# An antibody Fv against a Loccivirinae KTSC domain-containing protein

Target sequence: MVAIGERWKFDSAQVDFTIVSLDEEWAYYRMNWNEVQRQSWLNNPVTEYYIDGYGGSYAKTRYHDPDQICKVRLSSFENGNVVRSE

Starting heavy (HC) and light (LC) chains, each numbered sequentially: VH: QVQLVQSGAEVKKPGASVKVSCKASGYTFTDDGISWVRQAPGQGIEWMGWIDPEDGRTNYAQKVQGRVTMTTDRSTSTAYMDLRSLRSDDTAVYYCARDEFIETFFYIIFTAMAVWGQGTTVTVSS VL: DVVMTQSPLSLPVTLGQPASISCRSSQSVVNSNGDNDLNWFQQRPGQSPRRLIYKASNRDSGVPDRFSGSGSGTDFTLKISRVEAEDVGFYYCMQFLQSPATFGGGTKVEIK

In silico complex, binder last:
């Protein structure tokens, strides 16, 4: 059972995250960036993601704040996509 | 929670056009795409195309290319599908569906058609 | 177009028994990230489709754990470990790697 304050990571990821809130479908989290990583995001916050689907490759542009709140489905904690960090 | 609510049933004559609306709620409308699909009586499900509300980019199935236009209105969180030059074989239930993007900070995962509207029956008869 | 072939087309099942539905694509549905761009949908009588499984094996929130998906590449399976009366309806697989996205012909699950 996932709970607020717990540390988890995406499987194979190097950086973990902390659960800050929950609802019926989602866990909301903040990444635990170290100081070097945090400054890197502050200096270069723009990311382009390339996604395959429907026969194309689509660019999505996102602006990242290293303190932004992200979300992940609660089912990801059940199926092994997200694992305990501690 | 996340809902897609579509406009009501339509009866049309061949050669007319139809515009179906799909009002989204419960998420940030511009974060995810909207697919349109249809299901003719006794037939399978057919994908018609997709629109990205973030920038208005569309991708239409070749079978309906030239007859379909997909648009969005950000101010009302509503997607529209306009199908022109209707034929009797366009008789179907039309659905909108949310094409979900899940962001993990490292990459975006595309999971297609996460939530569906209730459907809009379009009947084309002479 | 990528052809999606489901079997069986009709699946009468005794309540409480397992059910298994096969889906085969005419070409690989693995995207550049190594994920299978294949979803499973349930359509109960008179209702719109509902997504059960995304990317071959990921169960959506609120979907009972008796539903599971497996497979990779071109061969996929949806399993219901213990069929309940509410599971009656049509089940569709769909690939979304290529345009157009394409659905299987459907499998009708009935209680016998």
């Amino acid at each position: 059972m996932v709970a607020i304050g717990e540390r988890w990571k995406f499987d194979s990821a190097q950086v973990d995250f902390t659960i800050v809130s929950l609802d019926e479908e989602w866990a909301y989290y903040r990444m635990n960036w170290n100081e070097v990583q945090r400054q890197s995001w502050l200096n270069n916050p723009v990311t382009e993601y390339y996604i395959d689907g429907y026969g194309g490759s689509y660019a999505k542009t996102r602006y990242h704040d290293p303190d932004q709140i992200c979300k992940v489905r609660l089912s990801s904690f059940e199926n092994g996509n997200v694992v305990r960090s501690e | 929670q996340v809902q897609l609510v579509q406009s009501g049933a339509e009866v049309k004559k061949p050669g007319a056009s139809v515009k179906v609306s799909c009002k989204a709620s419960g998420y940030t409308f511009t974060d995810d795409g909207i697919s349109w699909v249809r299901q003719a009586p006794g037939q399978g499900i057919e994908w018609m195309g997709w629109i990205d509300p973030e920038d208005g980019r569309t991708n239409y199935a070749q079978k309906v290319q030239g007859r379909v236009t997909m648009t969005t209105d950000r101010s009302t969180s509503t997607a529209y599908m306009d199908l022109r030059s209707l034929r009797s074989d366009d008789t179907a239930v039309y659905y909108c569906a949310r094409d979900e993007f899940i962001e993990t900070f490292f990459y975006i995962i595309f999971t297609a058609m996460a939530v569906w509207g209730q459907g809009t029956t379009v009947t084309v008869s002479s | 177009d990528v052809v999606m072939t489901q079997s069986p087309l009709s699946l009468p099942v005794t309540l409480g028994q397992p059910a298994s539905i096969s889906c085969r694509s005419s070409q690989s549905v693995v995207n550049s990230n190594g994920d299978n761009d294949l979803n499973w949908f349930q359509q109960r009588p008179g209702q719109s489709p509902r997504r059960l499984i995304y990317k071959a094996s990921n169960r959506d929130s609120g979907v009972p754990d008796r539903f599971s998906g497996s497979g990779s590449g071109t061969d996929f399976t949806l399993k219901i470990s213990r069929v309940e009366a509410e599971d009656v309806g049509f089940y569709y697989c769909m690939q979304f790697l290529q345009s157009p996205a394409t659905f299987g012909g459907g499998t009708k699950v009935e209680i016998k």

Every structure and binding effect here is computed, not measured.

## The light-chain loops

Q: Is a variant with LC S to F at position 61 and LC F to Y at position 96 predicted to bind more or less avidly than the starting design?

A: More avidly, so it becomes the incumbent, the best design so far. In CDR-L2, F61 rests against target E24 as well as E25. In CDR-L3, Y96 retains the packing and backbone hydrogen bond with target Y54, while HC M113 loses its packing there. Either replacement could explain the gain.

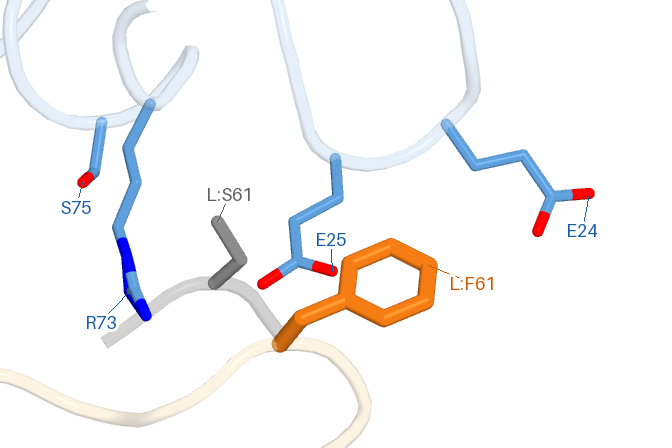
LC S to F at position 61 near target E24 and E25, with the old side chain gray, the new orange and the target blue. Throughout, dashed lines are the polar contacts of just the one model drawn; the text follows the consensus of the predictions, so the two can differ.

## CDR-H3 and the pocket for target Y54

Q: How do HC T to Y at position 104 and HC F to N at position 105 affect the predicted favourability of binding?

A: It goes down, and the incumbent stays. Y104 adds target V72 to its contact with F10. However, F105 lay against target M31, W33, W41, H64, Q68 and C70, with a backbone hydrogen bond to Y49, whereas the small, polar N105 reaches only F10. Vacating that largely hydrophobic pocket is a likely cost, though position 104 may contribute.

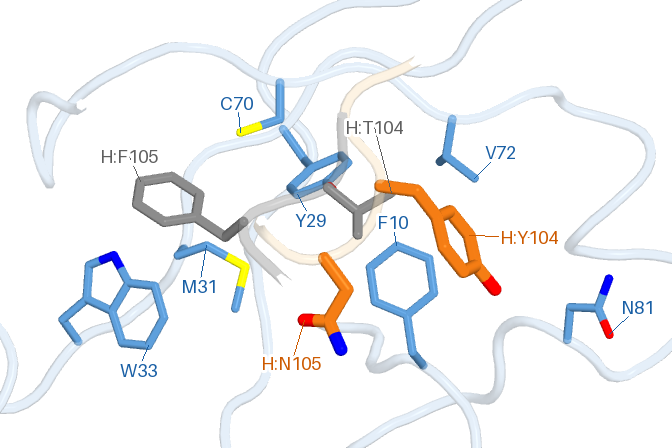
The replacements at HC 104 and 105 near target F10, M31, W33 and V72.

Q: Does HC S to K at position 35 weaken predicted binding?

A: Yes, greatly. In CDR-H1, S35 hydrogen-bonds to target Y54, and with lysine no reliable binding arrangement emerges. A long, charged side chain probably cannot fit this pocket.

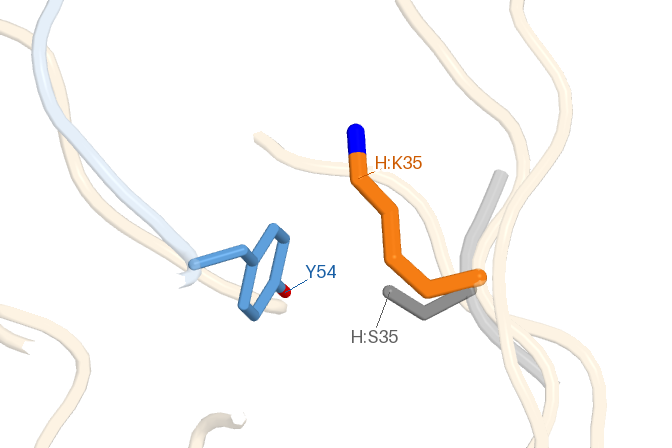
HC S to K at position 35 beside target Y54, overlaid on the earlier pose.

Q: Would skipping HC D to E at position 99 with HC F to R at position 106 mean missing a better predicted binder?

A: No, modelled binding declines sharply. E99 preserves the hydrogen bond and packing with target Y54. F106 covered target F10, A13 and M31, but R106 only grazes S12, and HC E54 loses its salt bridge to target R62. Arginine seems ill-suited to that nonpolar patch, although the longer E99 may share the blame.

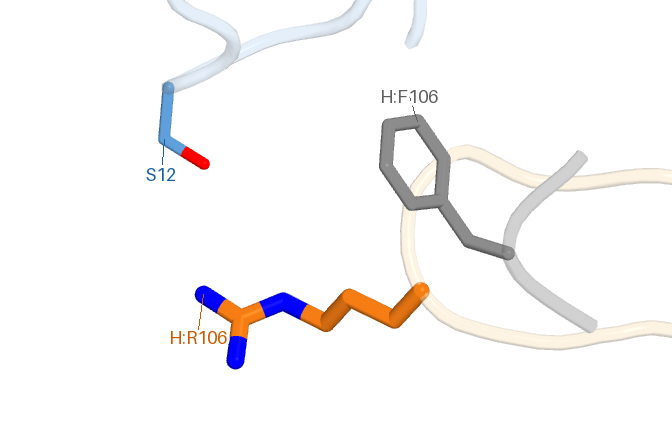
HC F to R at position 106 near target S12, with the old binder overlaid on the new pose.

## The basic patch and its neighbours

Q: Do HC E to D at position 54, HC E to D at position 103 and LC F to S at position 61 leave predicted affinity intact?

A: It actually increases, making this the incumbent. D103 keeps the salt bridge to target R62 and adds a hydrogen bond to H64. Nearby, HC T104 gains a backbone hydrogen bond to target Y29, and HC F105 reaches target D65 and P66. In CDR-H2, D54 only skims target K60 and R62, where glutamate formed salt bridges. The restored LC S61 hydrogen-bonds to the backbone of target E24. The shorter D103 may seat CDR-H3 better, but its effect is not isolated.

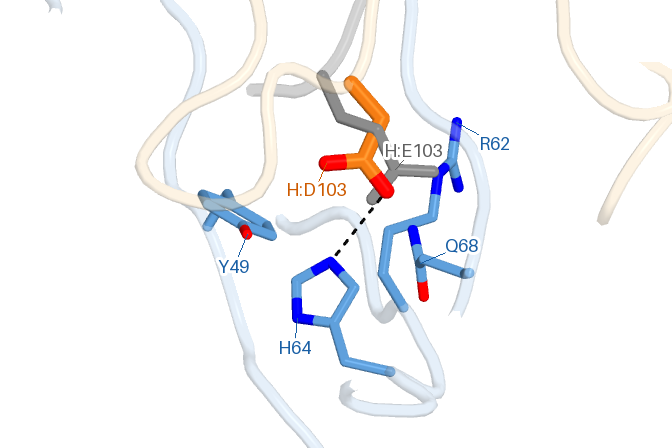
HC E to D at position 103 near target R62 and H64.

Q: With HC D to R at position 31, HC F to D at position 106 and HC F to Y at position 110, is predicted binding more or less avid?

A: Far less avid, and no dependable pose is found. Previously, the D31 backbone hydrogen-bonded to target R62, F106 covered target F10, M31 and W33, and F110 met target I51, G53 and Y54. Charge repulsion at 31, an acid on a hydrophobic surface at 106 and an extra hydroxyl at 110 are all possible causes.

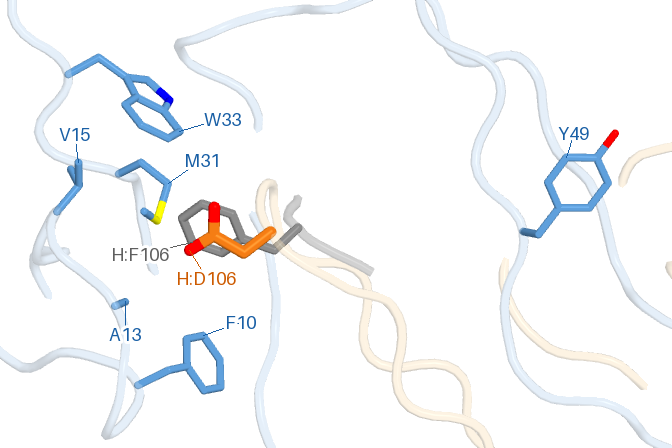
HC F to D at position 106 near target F10, M31 and W33.

## Around target Y54 and the rim

Q: How does LC Q to K at position 98 affect the predicted favourability of binding?

A: It is essentially unaffected, so glutamine stays. Both residues merely brush target Y54 and G55, which suggests the added charge has no partner.

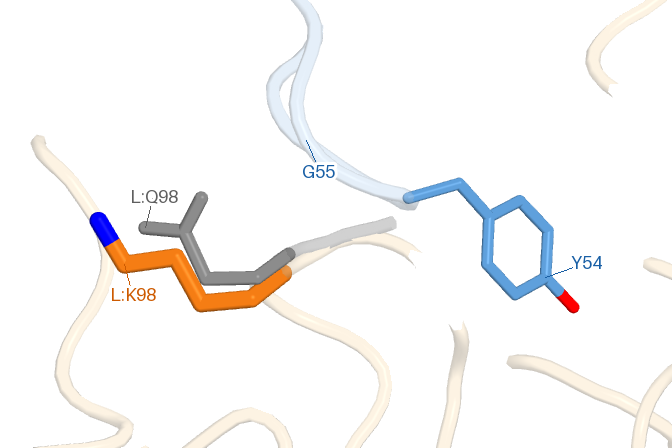
LC Q to K at position 98 near target Y54 and G55.

Q: Does HC G to D at position 56 weaken predicted binding?

A: No, it looks unaffected, and the incumbent stands. Neither residue makes a lasting target contact from this CDR-H2 position.

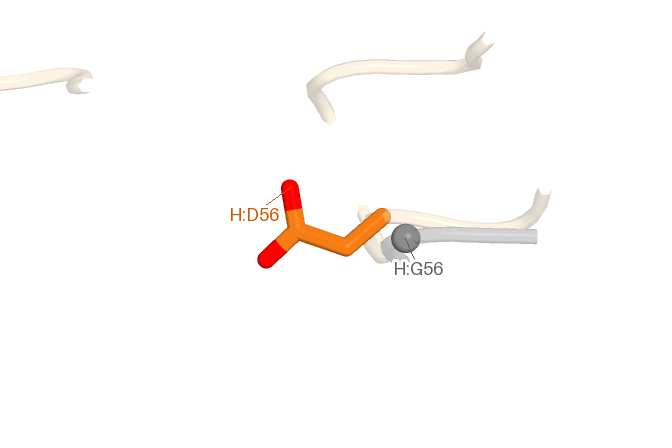
HC G to D at position 56, with no target residue close enough to draw.

Q: Would passing over LC Y to F at position 96 with LC L to F at position 97 forfeit a better predicted binder?

A: No, modelled binding declines. F96 keeps its contacts with target Y54. L97 made backbone hydrogen bonds with target Y54 and G55, but F97 holds only the latter. LC S32 also loses its backbone hydrogen bond to target D52. The bulkier ring at 97 may displace the loop, though the missing hydroxyl at 96 could matter too.

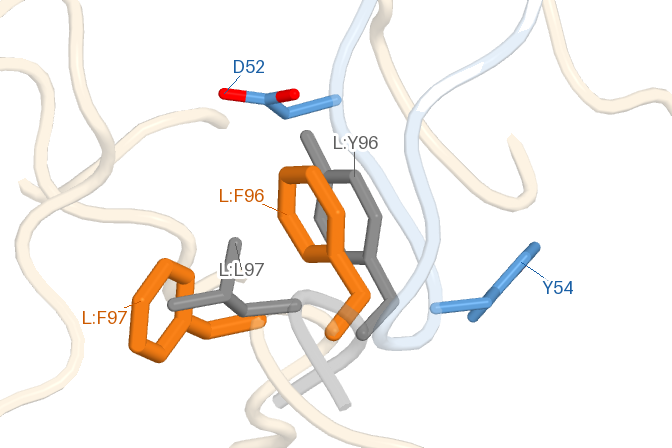
The replacements at LC 96 and 97 near target D52 and Y54.

Q: Does HC M to L at position 113 leave predicted affinity intact?

A: Yes, and methionine is retained. Both hydrophobic side chains only just reach target Y54. HC Y107 gains contact with target F10, without evident benefit.

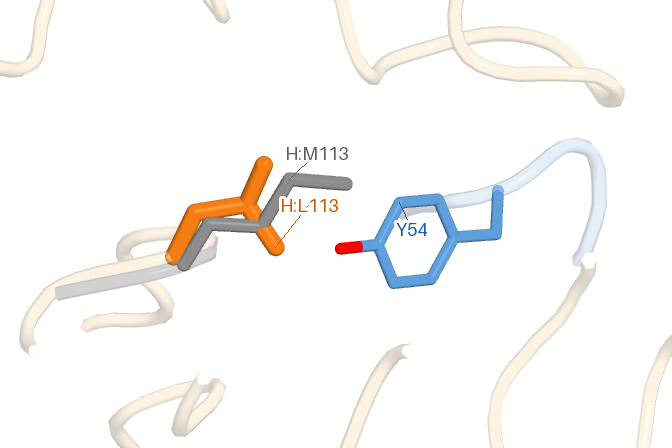
HC M to L at position 113 near target Y54.

Q: Is a variant with HC I to W at position 102 and HC A to L at position 112 predicted to bind more or less avidly?

A: Much less avidly. W102 trades isoleucine's contact with target W26 for R73, S75 and S76, while L112 presses on target Y54, which alanine hardly reached. The binder shifts, breaking hydrogen bonds from HC S35 to target Y54 and from HC N59 to target Y54 and Y58. The added bulk apparently gains contacts at the expense of more valuable ones.

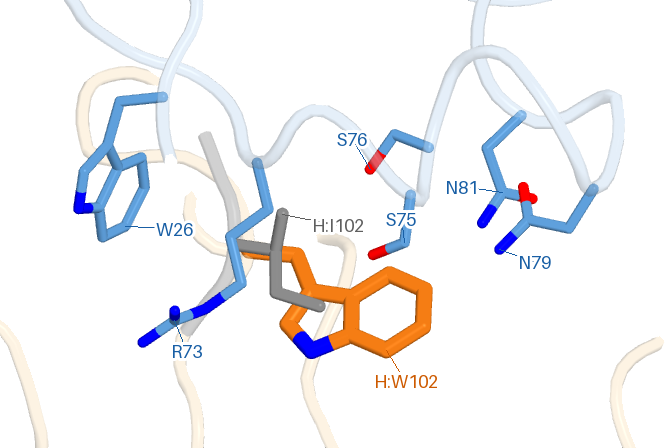
HC I to W at position 102 near target W26, R73, S75 and S76, with the old binder overlaid on the new pose.

## CDR-H3 against target F10

Q: How does HC F to M at position 106 affect the predicted favourability of binding?

A: It goes up, and this variant becomes the incumbent. M106 keeps target F10 and M31 but gives up W33, and HC Y107 settles against target F10. The contacts alone do not explain the gain. Flexible methionine may fit better than a rigid ring while remaining nonpolar, unlike arginine or aspartate.

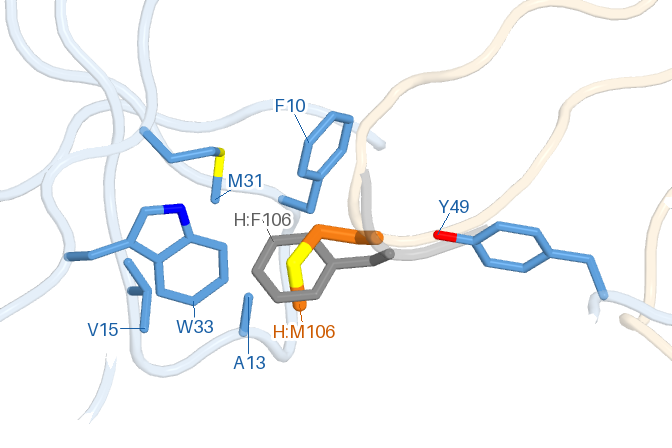
HC F to M at position 106 near target F10, M31 and W33.

Q: Do HC R to F at position 98 and HC T to I at position 104 weaken predicted binding?

A: Yes, severely, even though F98 removes a positive charge near target R73. F98 finds no stable contact, and I104 only grazes target K71, losing threonine's packing on F10 and backbone hydrogen bond to Y29. HC F105 also loses its backbone bond to target Y49. Either replacement might disturb the loop.

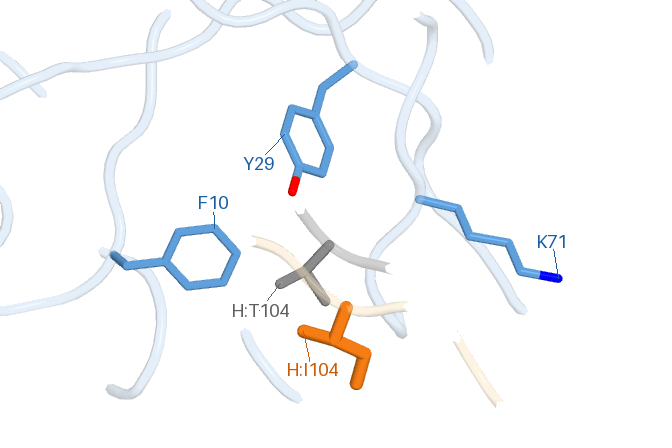
HC T to I at position 104 near target F10, Y29 and K71.

Q: Would omitting HC T to K at position 104 mean missing a better predicted binder?

A: No, modelled binding falls steeply. K104 still meets target F10, but the backbone bond to Y29 disappears, as does the hydrogen bond from HC D103 to target H64. Lysine probably unseats this stretch of loop.

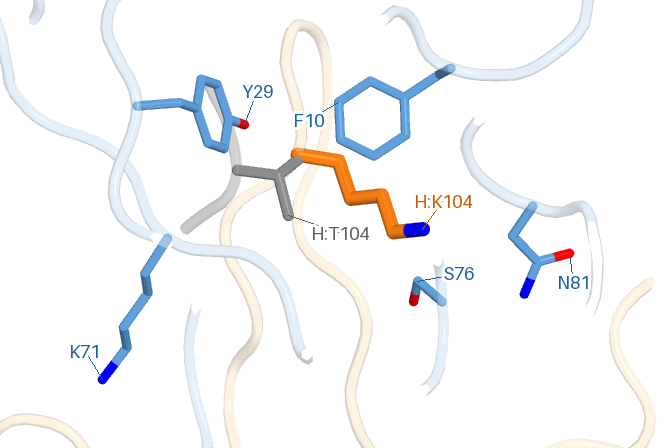
HC T to K at position 104 near target F10, Y29 and K71.

Q: Does HC T to S at position 104 leave predicted affinity intact?

A: No, it drops sharply, so threonine stays. S104 keeps both the packing on target F10 and the bond to Y29, so contacts do not explain the loss. Since tyrosine, isoleucine and lysine variants also fare worse, the site may need threonine's compact combination of hydroxyl and methyl.

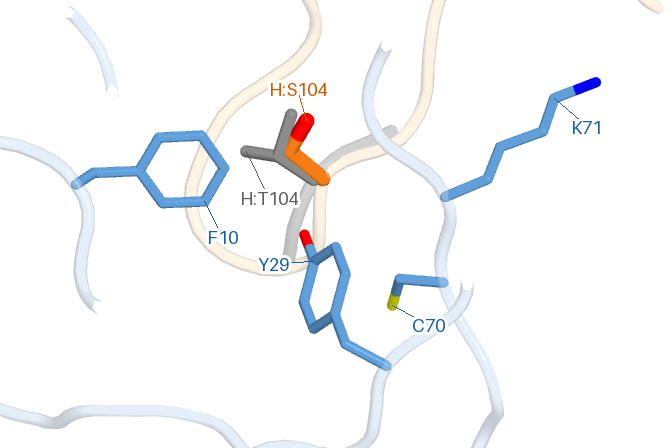
HC T to S at position 104 near target F10 and Y29.

## What the target wants

The best design carries HC D54, D103 and M106 with LC Y96, and is predicted to bind far better than the start: VH: QVQLVQSGAEVKKPGASVKVSCKASGYTFTDDGISWVRQAPGQGIEWMGWIDPDDGRTNYAQKVQGRVTMTTDRSTSTAYMDLRSLRSDDTAVYYCARDEFIDTFMYIIFTAMAVWGQGTTVTVSS VL: DVVMTQSPLSLPVTLGQPASISCRSSQSVVNSNGDNDLNWFQQRPGQSPRRLIYKASNRDSGVPDRFSGSGSGTDFTLKISRVEAEDVGFYYCMQYLQSPATFGGGTKVEIK

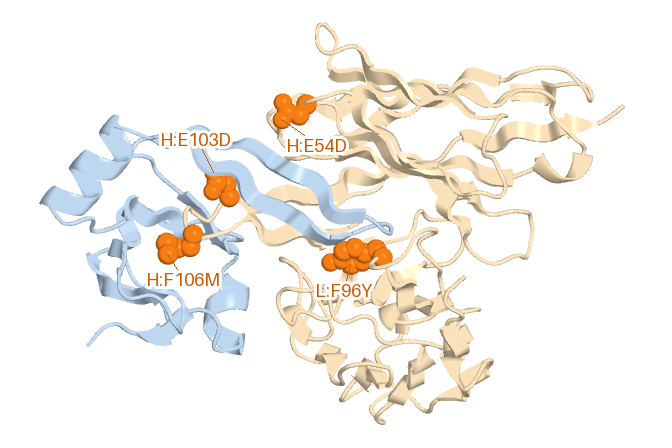
The final complex, with the target pale blue, the binder pale orange and side chains differing from the start as orange spheres.

The predictions favor enclosing target Y54 with hydrogen-bonding partners at HC S35, N59 and D99, aromatics at HC W47, W50 and F110, and the backbone of LC Y96 and L97. On the target's hydrophobic surface around F10, M31 and W33, they favor threonine at HC 104, a large aromatic at HC 105 and flexible, nonpolar methionine at HC 106. Acids at HC 52, 54, 100 and 103 complement target K60, R62 and R73.

They disfavor lysine at HC 35, every replacement tried at HC 104, and variants with asparagine at HC 105, charge at HC 106, or extra bulk at HC 102 and 112 or LC 97. The peripheral replacements at HC 56, HC 113 and LC 98 make little predicted difference.